Interviewer: The target is bacterial riboflavin synthase: MFTGLVERVGRIAAIHDKDGFKVLTVSLSKPEAYATQLGESIAINGCCLTVTQFDQTSMSFDVSFESLDKTNLGSLQLGSPVNLERALRMGDRLGGHMVSGHVDGRAMLTSIEEEEGGWNVFVEIPRDMSGYLIPKGSITLDGTSLTINGVEDLEHATRIRLTLIPLTMAHTTFGQLKAGWPLNVEVDLVGKYLERFASPYVQAGRAPKS

The starting design is a 69-residue minibinder: GPLARTQEIIKTSKSPLEGAQRALRFLRREEEKGDADAMDMWPAREHFLNHAKKLSPDDLFALIDFVKQ

A model of the two together, with the target as the first chain:
Amino acid sequence: MFTGLVERVGRIAAIHDKDGFKVLTVSLSKPEAYATQLGESIAINGCCLTVTQFDQTSMSFDVSFESLDKTNLGSLQLGSPVNLERALRMGDRLGGHMVSGHVDGRAMLTSIEEEEGGWNVFVEIPRDMSGYLIPKGSITLDGTSLTINGVEDLEHATRIRLTLIPLTMAHTTFGQLKAGWPLNVEVDLVGKYLERFASPYVQAGRAPKS
Amino acid sequence: GPLARTQEIIKTSKSPLEGAQRALRFLRREEEKGDADAMDMWPAREHFLNHAKKLSPDDLFALIDFVKQ
Repeated sequence: MFTGLVERVGRIAAIHDKDGFKVLTVSLSKPEAYATQLGESIAINGCCLTVTQFDQTSMSFDVSFESLDKTNLGSLQLGSPVNLERALRMGDRLGGHMVSGHVDGRAMLTSIEEEEGGWNVFVEIPRDMSGYLIPKGSITLDGTSLTINGVEDLEHATRIRLTLIPLTMAHTTFGQLKAGWPLNVEVDLVGKYLERFASPYVQAGRAPKS
Repeated sequence: GPLARTQEIIKTSKSPLEGAQRALRFLRREEEKGDADAMDMWPAREHFLNHAKKLSPDDLFALIDFVKQ
């Protein structure tokens, strides 16, 4: 479990194709034992992965075919920046929102527009996630907990607007991203669970009363 | 803490739906503050979700509408 408060930005140092999966190696610019044990969970761009090897400067992760297909992990290249967050421990503070580390899909970063004192970021989210996109609600993009400032339904997608502060731009990959990047999306857990609870009733032909 | 407050909100509300709505509003405000220990927030959120799971279909749909506003 995670908060969506990115701790570090790492870089893809190696990508190895294996039979049915990939091994990603992520490096940090300073020698720092970021991973502390084998089997530890770390979110890479918001995708929860298990550390299979590590040293003072790097960590390696096995990435399943399903994760490569569903997330932007399959789009990473050598040198690509990635957001890193270690899993919560007992006694850790919850500074963002509750983030599972299970990516729901990808969205398209359409623009980043600098404004006085901040940045307006626009993202097109696939329509099947539209029900979870709420103004002033939370969303996780590439492992970064953000507040949705605007929502506009389009014919093909839902466009959201987020206002990012300088701290976010400096300490996450958002300071380096360009339009066209496929962002990993995790929608708010509360909304997902409520829809899951309602699913049997919808499948049985019940409709919301309004 | 957050768990005890969530339990109190649900227990003292006029209906199961009102309890869920008030509890969610409280939990969202605690998340915005960012001061709560994750260990305290986890049980509170779990208690809320367990309550929501037991709502009638009509109340559950109303809670979903509340979340989307």

How does it sit?

Designer: The binder's third and fourth helices lie against a helical stretch of the target, roughly V190 to V202. Binder residues 36 to 45 meet the target's loop around M90 to M98. Structures and binding changes here are all computed predictions, not lab measurements.

Interviewer: Binder M39, in helix 3, rests on target M90. Would you expect M39F to loosen the hold?

Designer: No, the predicted hold is about the same. The ring also reaches target L88 and R89, to no clear benefit, so we keep the starting design.

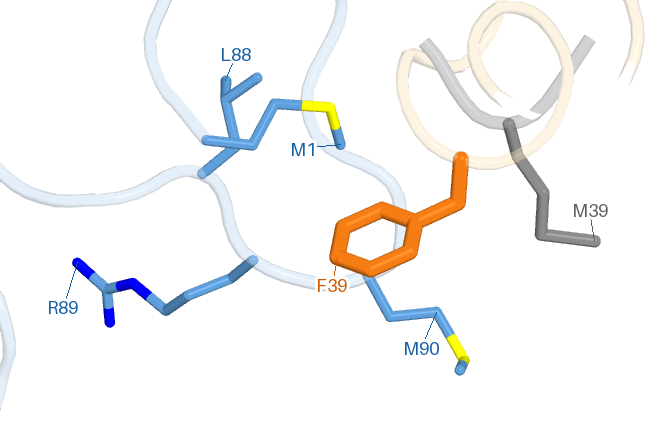
M39F beside target M1, L88, R89 and M90, with the old side chain gray, the new orange and the target blue. Here and below, any dashes link polar atoms that lie close in one sampled model; the discussion ignores those that don't recur across predictions.

Interviewer: Binder R45, also in helix 3, lies against target M98. Does R45Y hurt binding?

Designer: No, it is predicted to help greatly. Tyrosine touches both M98 and V190 on the target, and binder E31 gains a hydrogen bond to M98's backbone. An aromatic ring probably suits this nonpolar patch better than a flexible, charged chain. This becomes the working design.

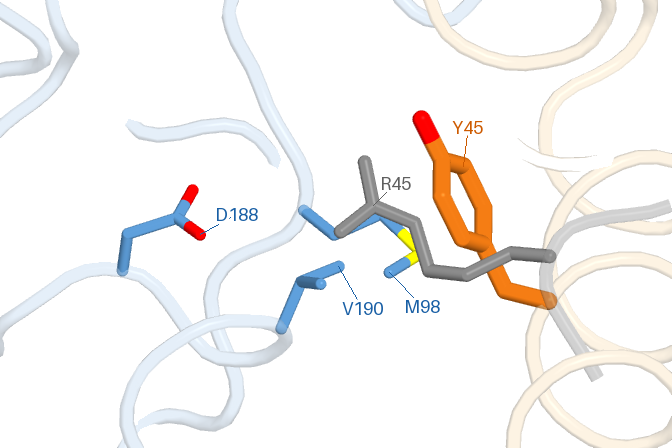
R45Y near target M98, D188 and V190.

Interviewer: Binder I64, in helix 4, contacts target L194. Rate I64N as positive, negative or null for affinity.

Designer: Negative, by prediction. Asparagine hydrogen-bonds to L194's backbone, but binder K68 loses its salt bridge to target E195. The new bond probably cannot repay burying a polar group against leucine.

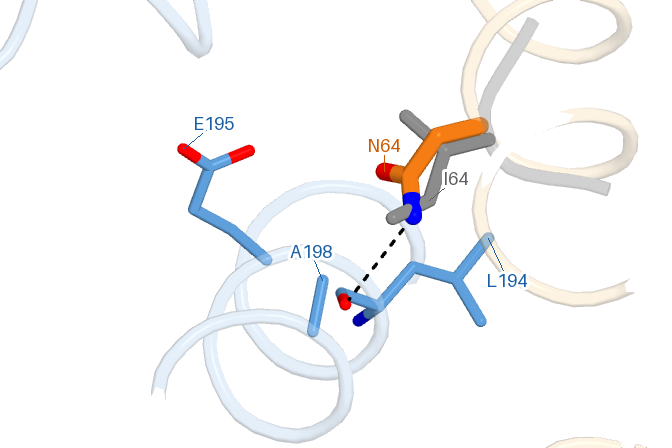
I64N near target L194, E195 and A198.

Interviewer: In the working design, binder M39 touches target R89 and M90. How does M39F alter the interaction now?

Designer: It leaves the modelled interaction essentially unaltered. The ring adds target L88, but methionine stays.

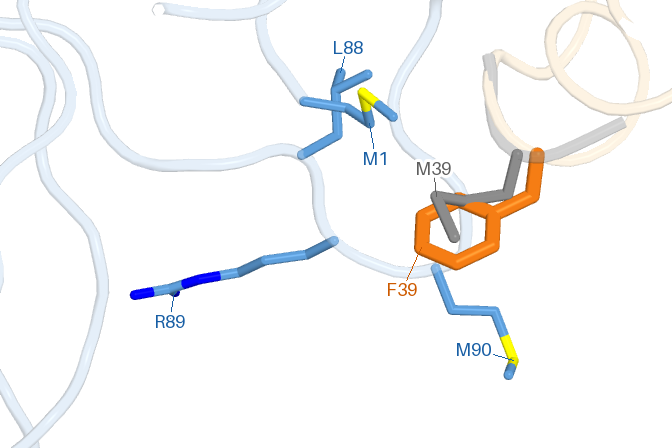
M39F beside target M1, L88, R89 and M90.

Interviewer: Take L24I, E31A, D37N and F61Y together. The original residues touch target V190, H97 and M98, G91, and the stretch from A198 to P208, respectively. Does this weaken the interaction?

Designer: Yes, severely in the prediction, with no reliable placement of the binder. Losing E31's hydrogen bond or adding a hydroxyl at 61 might contribute, but the effects cannot be separated.

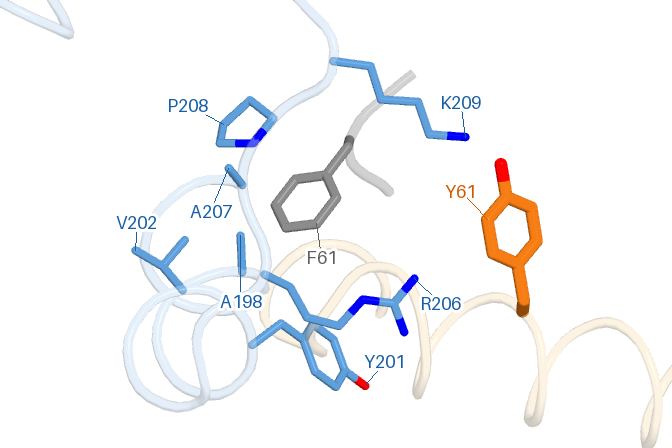
F61Y overlaid on the earlier pose, near target A198, Y201, V202 and R206 to K209.

Interviewer: Binder E31 meets target H97 and M98, D35 grazes R93, K53 lies on F197, and I64 on L194. Are E31N, D35A, K53D and I64Q likely to make the binder stickier?

Designer: No, it is predicted to be far less sticky, and its position becomes uncertain. A polar amide at 64 echoes I64N, though any of the four could be responsible.

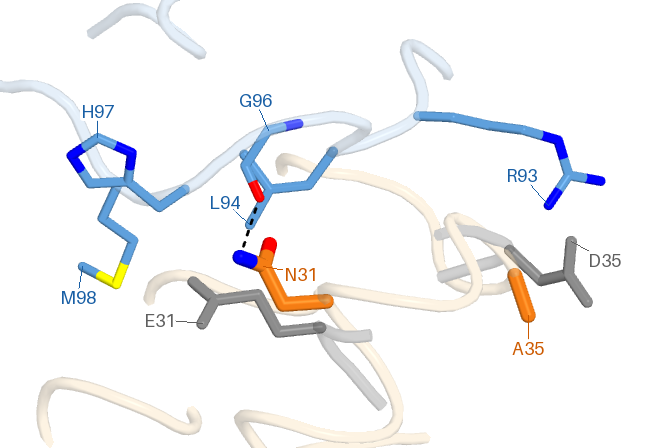
E31N and D35A near target R93, L94 and G96 to M98.

Interviewer: Binder L24, in helix 2, touches target V190. Would you expect L24Y to loosen the hold?

Designer: No, the predicted hold tightens considerably, and we carry this forward. Tyrosine keeps the V190 contact, while binder V67 reaches target I134 and binder K68 hydrogen-bonds to target G131's backbone. The larger ring may fill space and seat the neighbouring helices better.

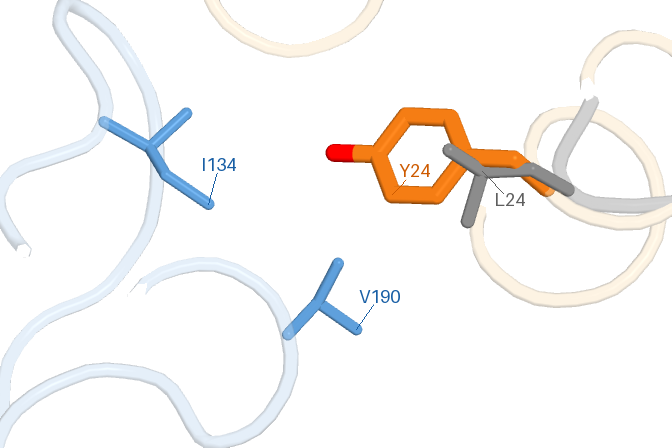
L24Y near target I134 and V190.

Interviewer: Next are A38P, L49F, L60A and V67D. Binder A38 sits against target L88 and L94 and pairs backbones with D92. The other three cover the target's L189 to Y201 stretch, with V67 also on I134. Do they hurt binding?

Designer: Yes, predicted binding suffers badly, with no dependable pose. Proline cannot donate a backbone hydrogen bond, alanine removes bulk, and aspartate puts charge on a greasy surface. Each is a plausible cause.

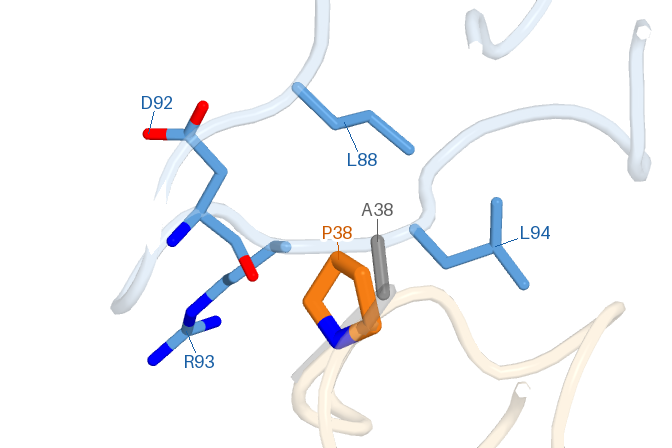
A38P near target L88, D92, R93 and L94.

Interviewer: Binder Q7, in helix 1, has no lasting target contact. How do you rate Q7I for affinity?

Designer: Null, most likely. Isoleucine also stays clear of the target in the model, so we keep glutamine.

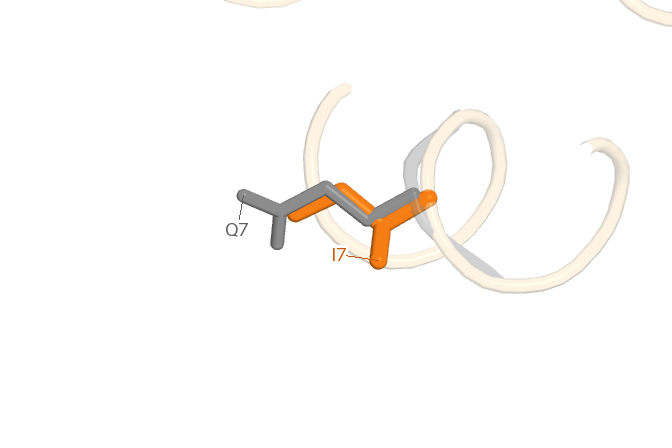
Q7I, with no target residue close enough to draw.

Interviewer: Binder A38 meets target L88, D92 and L94, M41 touches L94 and M98, A52 brushes L194 and F197, and P57 touches Y201 and R206. What do A38L, M41N, A52N and P57D do?

Designer: The predicted interaction is greatly diminished, leaving no trustworthy pose. Leucine may crowd the target loop, and the other three bring polar groups to largely nonpolar contacts. No single cause stands out.

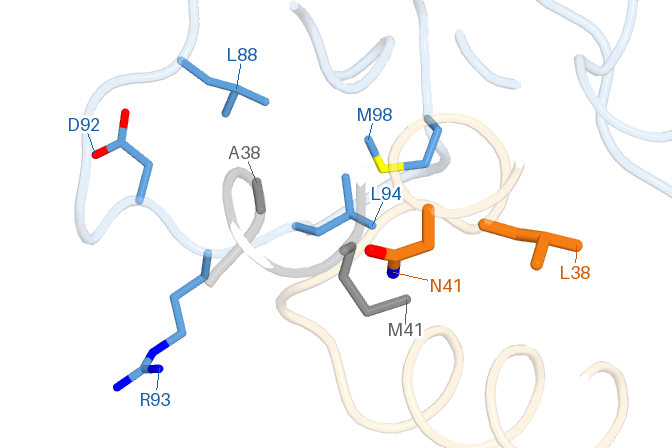
A38L and M41N overlaid on the earlier pose, near target L88, D92 to L94 and M98.

Interviewer: Binder S15 sits in a loop without steady target contact. Does S15T weaken the interaction?

Designer: No, the computed interaction is essentially unaffected. Threonine makes no steady contact either, and serine stays.

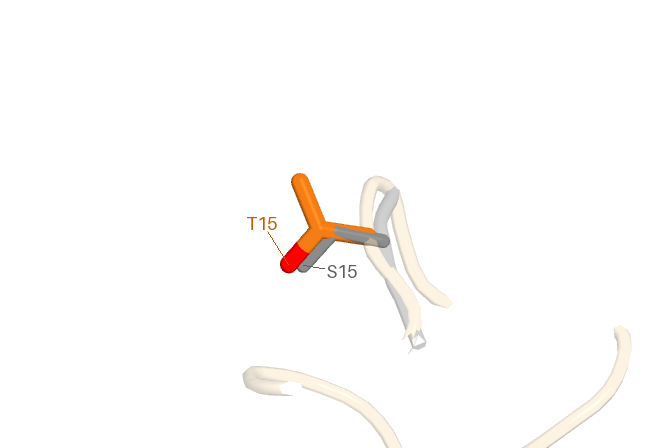
S15T, with no target residue near enough to show.

Interviewer: Consider E31D, A36F, A38I and F48Y. Binder E31 meets target H97 and M98, A36 and A38 pair backbones with L94 and D92, and F48 touches V190. Stickier?

Designer: No, much less sticky in the model. Positions 31 and 36 lose contact, I38 shifts to target T3, H97 and M98, and Y48 only skims V190 and L194. Both backbone pairings vanish, perhaps because bulkier residues displace the binder loop, though no substitution is isolated.

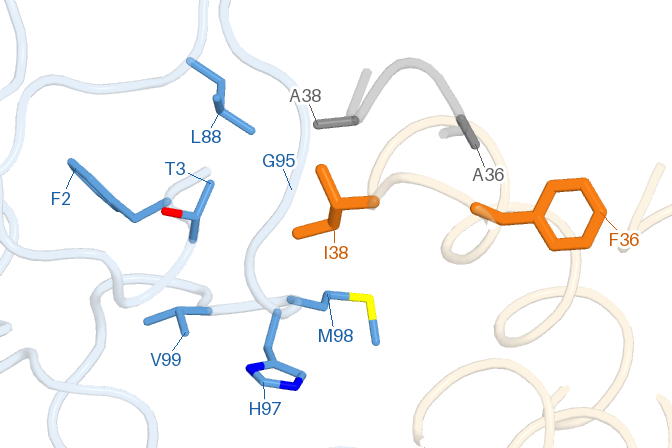
A38I and A36F near target F2, T3, L88, G95 and H97 to V99.

Interviewer: Binder L60, in helix 4, nestles against target F197, A198 and Y201. Would L60F loosen the hold?

Designer: Yes, the predicted hold loosens sharply. The ring adds target L194, but binder L49, F61 and L63 lose target F197, V202 and L194, respectively. Leucine probably fills this space already, and extra bulk pushes its neighbours off.

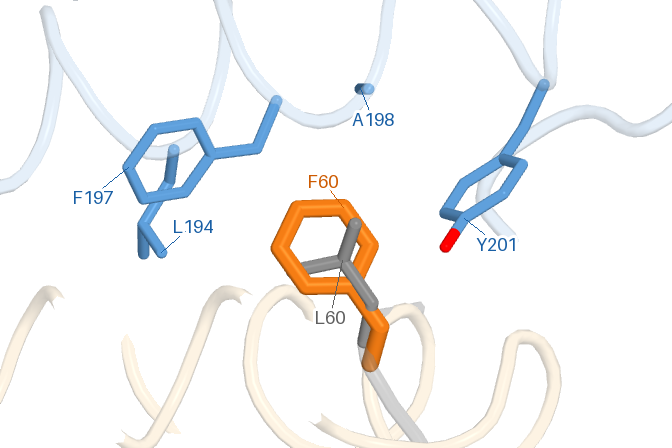
L60F among target L194, F197, A198 and Y201.

Interviewer: Binder L49, in helix 3, touches target L189, Y193 and F197. Does L49K hurt binding?

Designer: Yes, it hurts predicted binding. Lysine still lies along both aromatic rings but loses L189, and its charge probably fits this hydrophobic patch poorly.

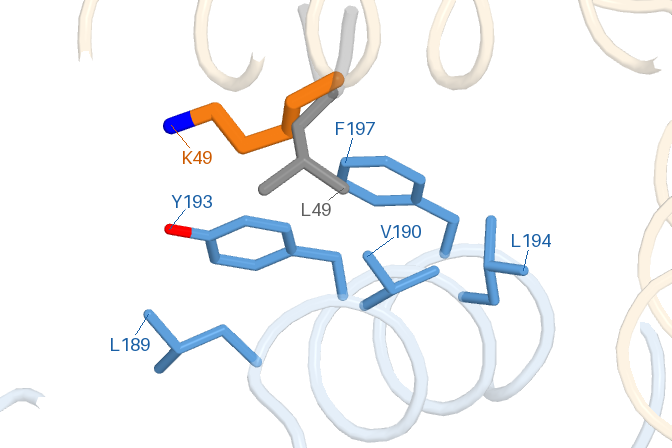
L49K near target L189, V190, Y193, L194 and F197.

Interviewer: Binder Y45 covers target M98 and V190, L49 covers L189, Y193 and F197, K53 touches F197, and L63 touches L194. Rate Y45N, L49G, K53M and L63V together.

Designer: Strongly negative for predicted affinity, with no convincing pose. Three contacting side chains shrink, probably stripping away nonpolar packing, and glycine may also unsettle helix 3.

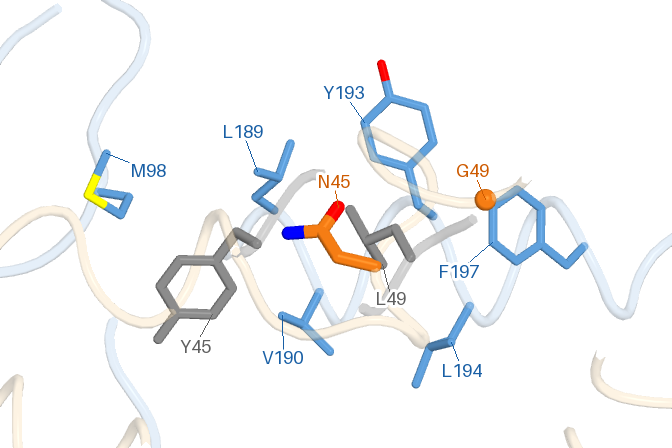
L49G and Y45N overlaid on the earlier pose, near target M98, L189, V190, Y193, L194 and F197.

Interviewer: How does Y45R alone, at that M98 and V190 contact, alter the interaction?

Designer: The modelled interaction is diminished. Arginine reaches both residues, but binder E31 loses its hydrogen bond to M98, and binder R28 trades its salt bridge with target D188 for contacts around K136 to S138. The ring again appears to seat the binder better.

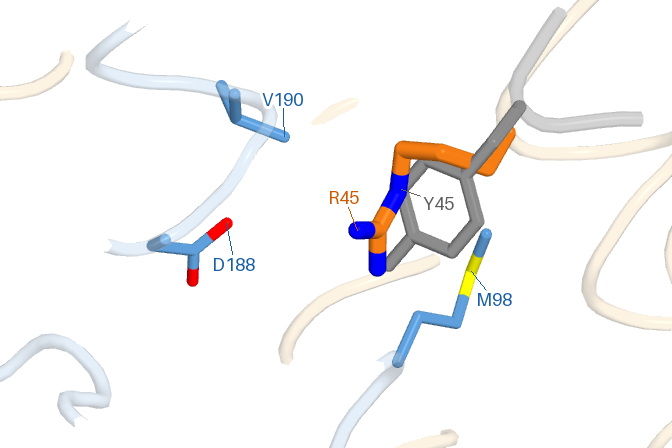
Y45R near target M98, D188 and V190.

Interviewer: Binder R28 pairs with target D188, F48 touches V190, F61 sits among A198, V202 and R206 to P208, and D65 grazes K209. Do R28G, F48Y, F61D and D65N weaken the interaction?

Designer: Yes, the prediction is far weaker, and no clear pose emerges. Losing the salt bridge and replacing a well-packed ring with a charge are both suspects.

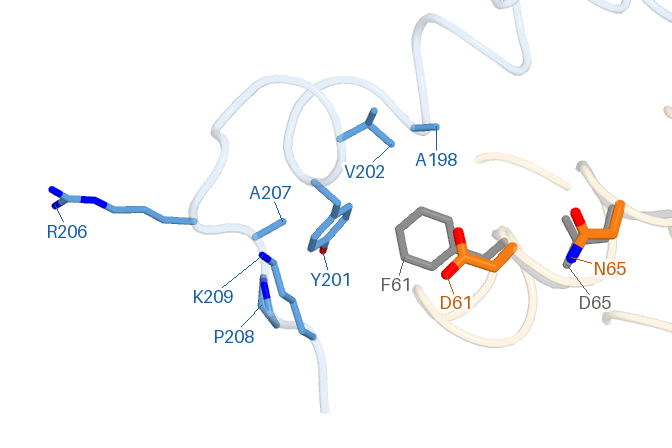
F61D and D65N overlaid on the earlier pose, near target A198, Y201, V202 and R206 to K209.

Interviewer: Binder M39 now only brushes target L88 to M90, D65 grazes K209, and P43 and H47 make no steady contact. Are M39F, P43D, H47Y and D65K likely to make it stickier?

Designer: Yes, it is predicted to be stickier, and becomes the working design. F39 packs against target M1 and L88 to M90, while the other three have no lasting contact. Removing proline might steady helix 3. M39F alone made little difference in earlier designs, so no single substitution earns the credit.

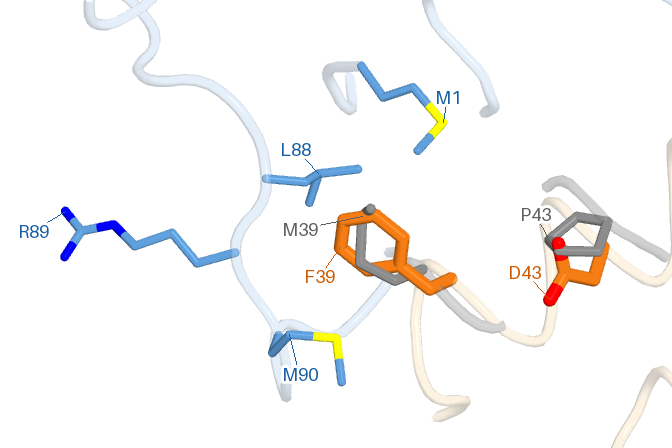
M39F and P43D, shown with target M1, L88, R89 and M90.

Interviewer: Which design is best overall?

Designer: That one, carrying L24Y, M39F, P43D, R45Y, H47Y and D65K. It has a confidently modelled interface and is predicted to bind far better than the start: GPLARTQEIIKTSKSPLEGAQRAYRFLRREEEKGDADAFDMWDAYEYFLNHAKKLSPDDLFALIKFVKQ

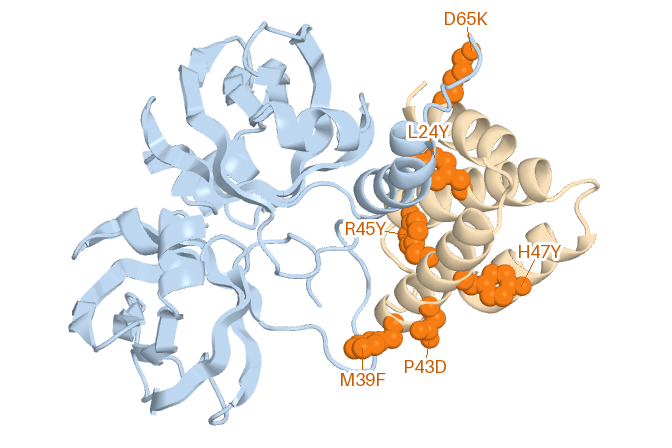
The final complex, with the target pale blue, the binder pale orange and changed side chains as orange spheres.

Interviewer: What does this target want from a binder?

Designer: The predictions favor tyrosines at binder positions 24 and 45, against target V190 and, for 45, M98. They favor medium-sized hydrophobic residues at 49, 60 and 64, along the target's L189 to Y201 face. The best design also keeps W42 on target M98, F61 near V202, small residues at 36 and 38 for backbone pairing, and salt bridges to target D188, E195 and R206, though none of these is tested alone. The predictions argue against lysine at 49, asparagine at 64 and extra bulk at 60.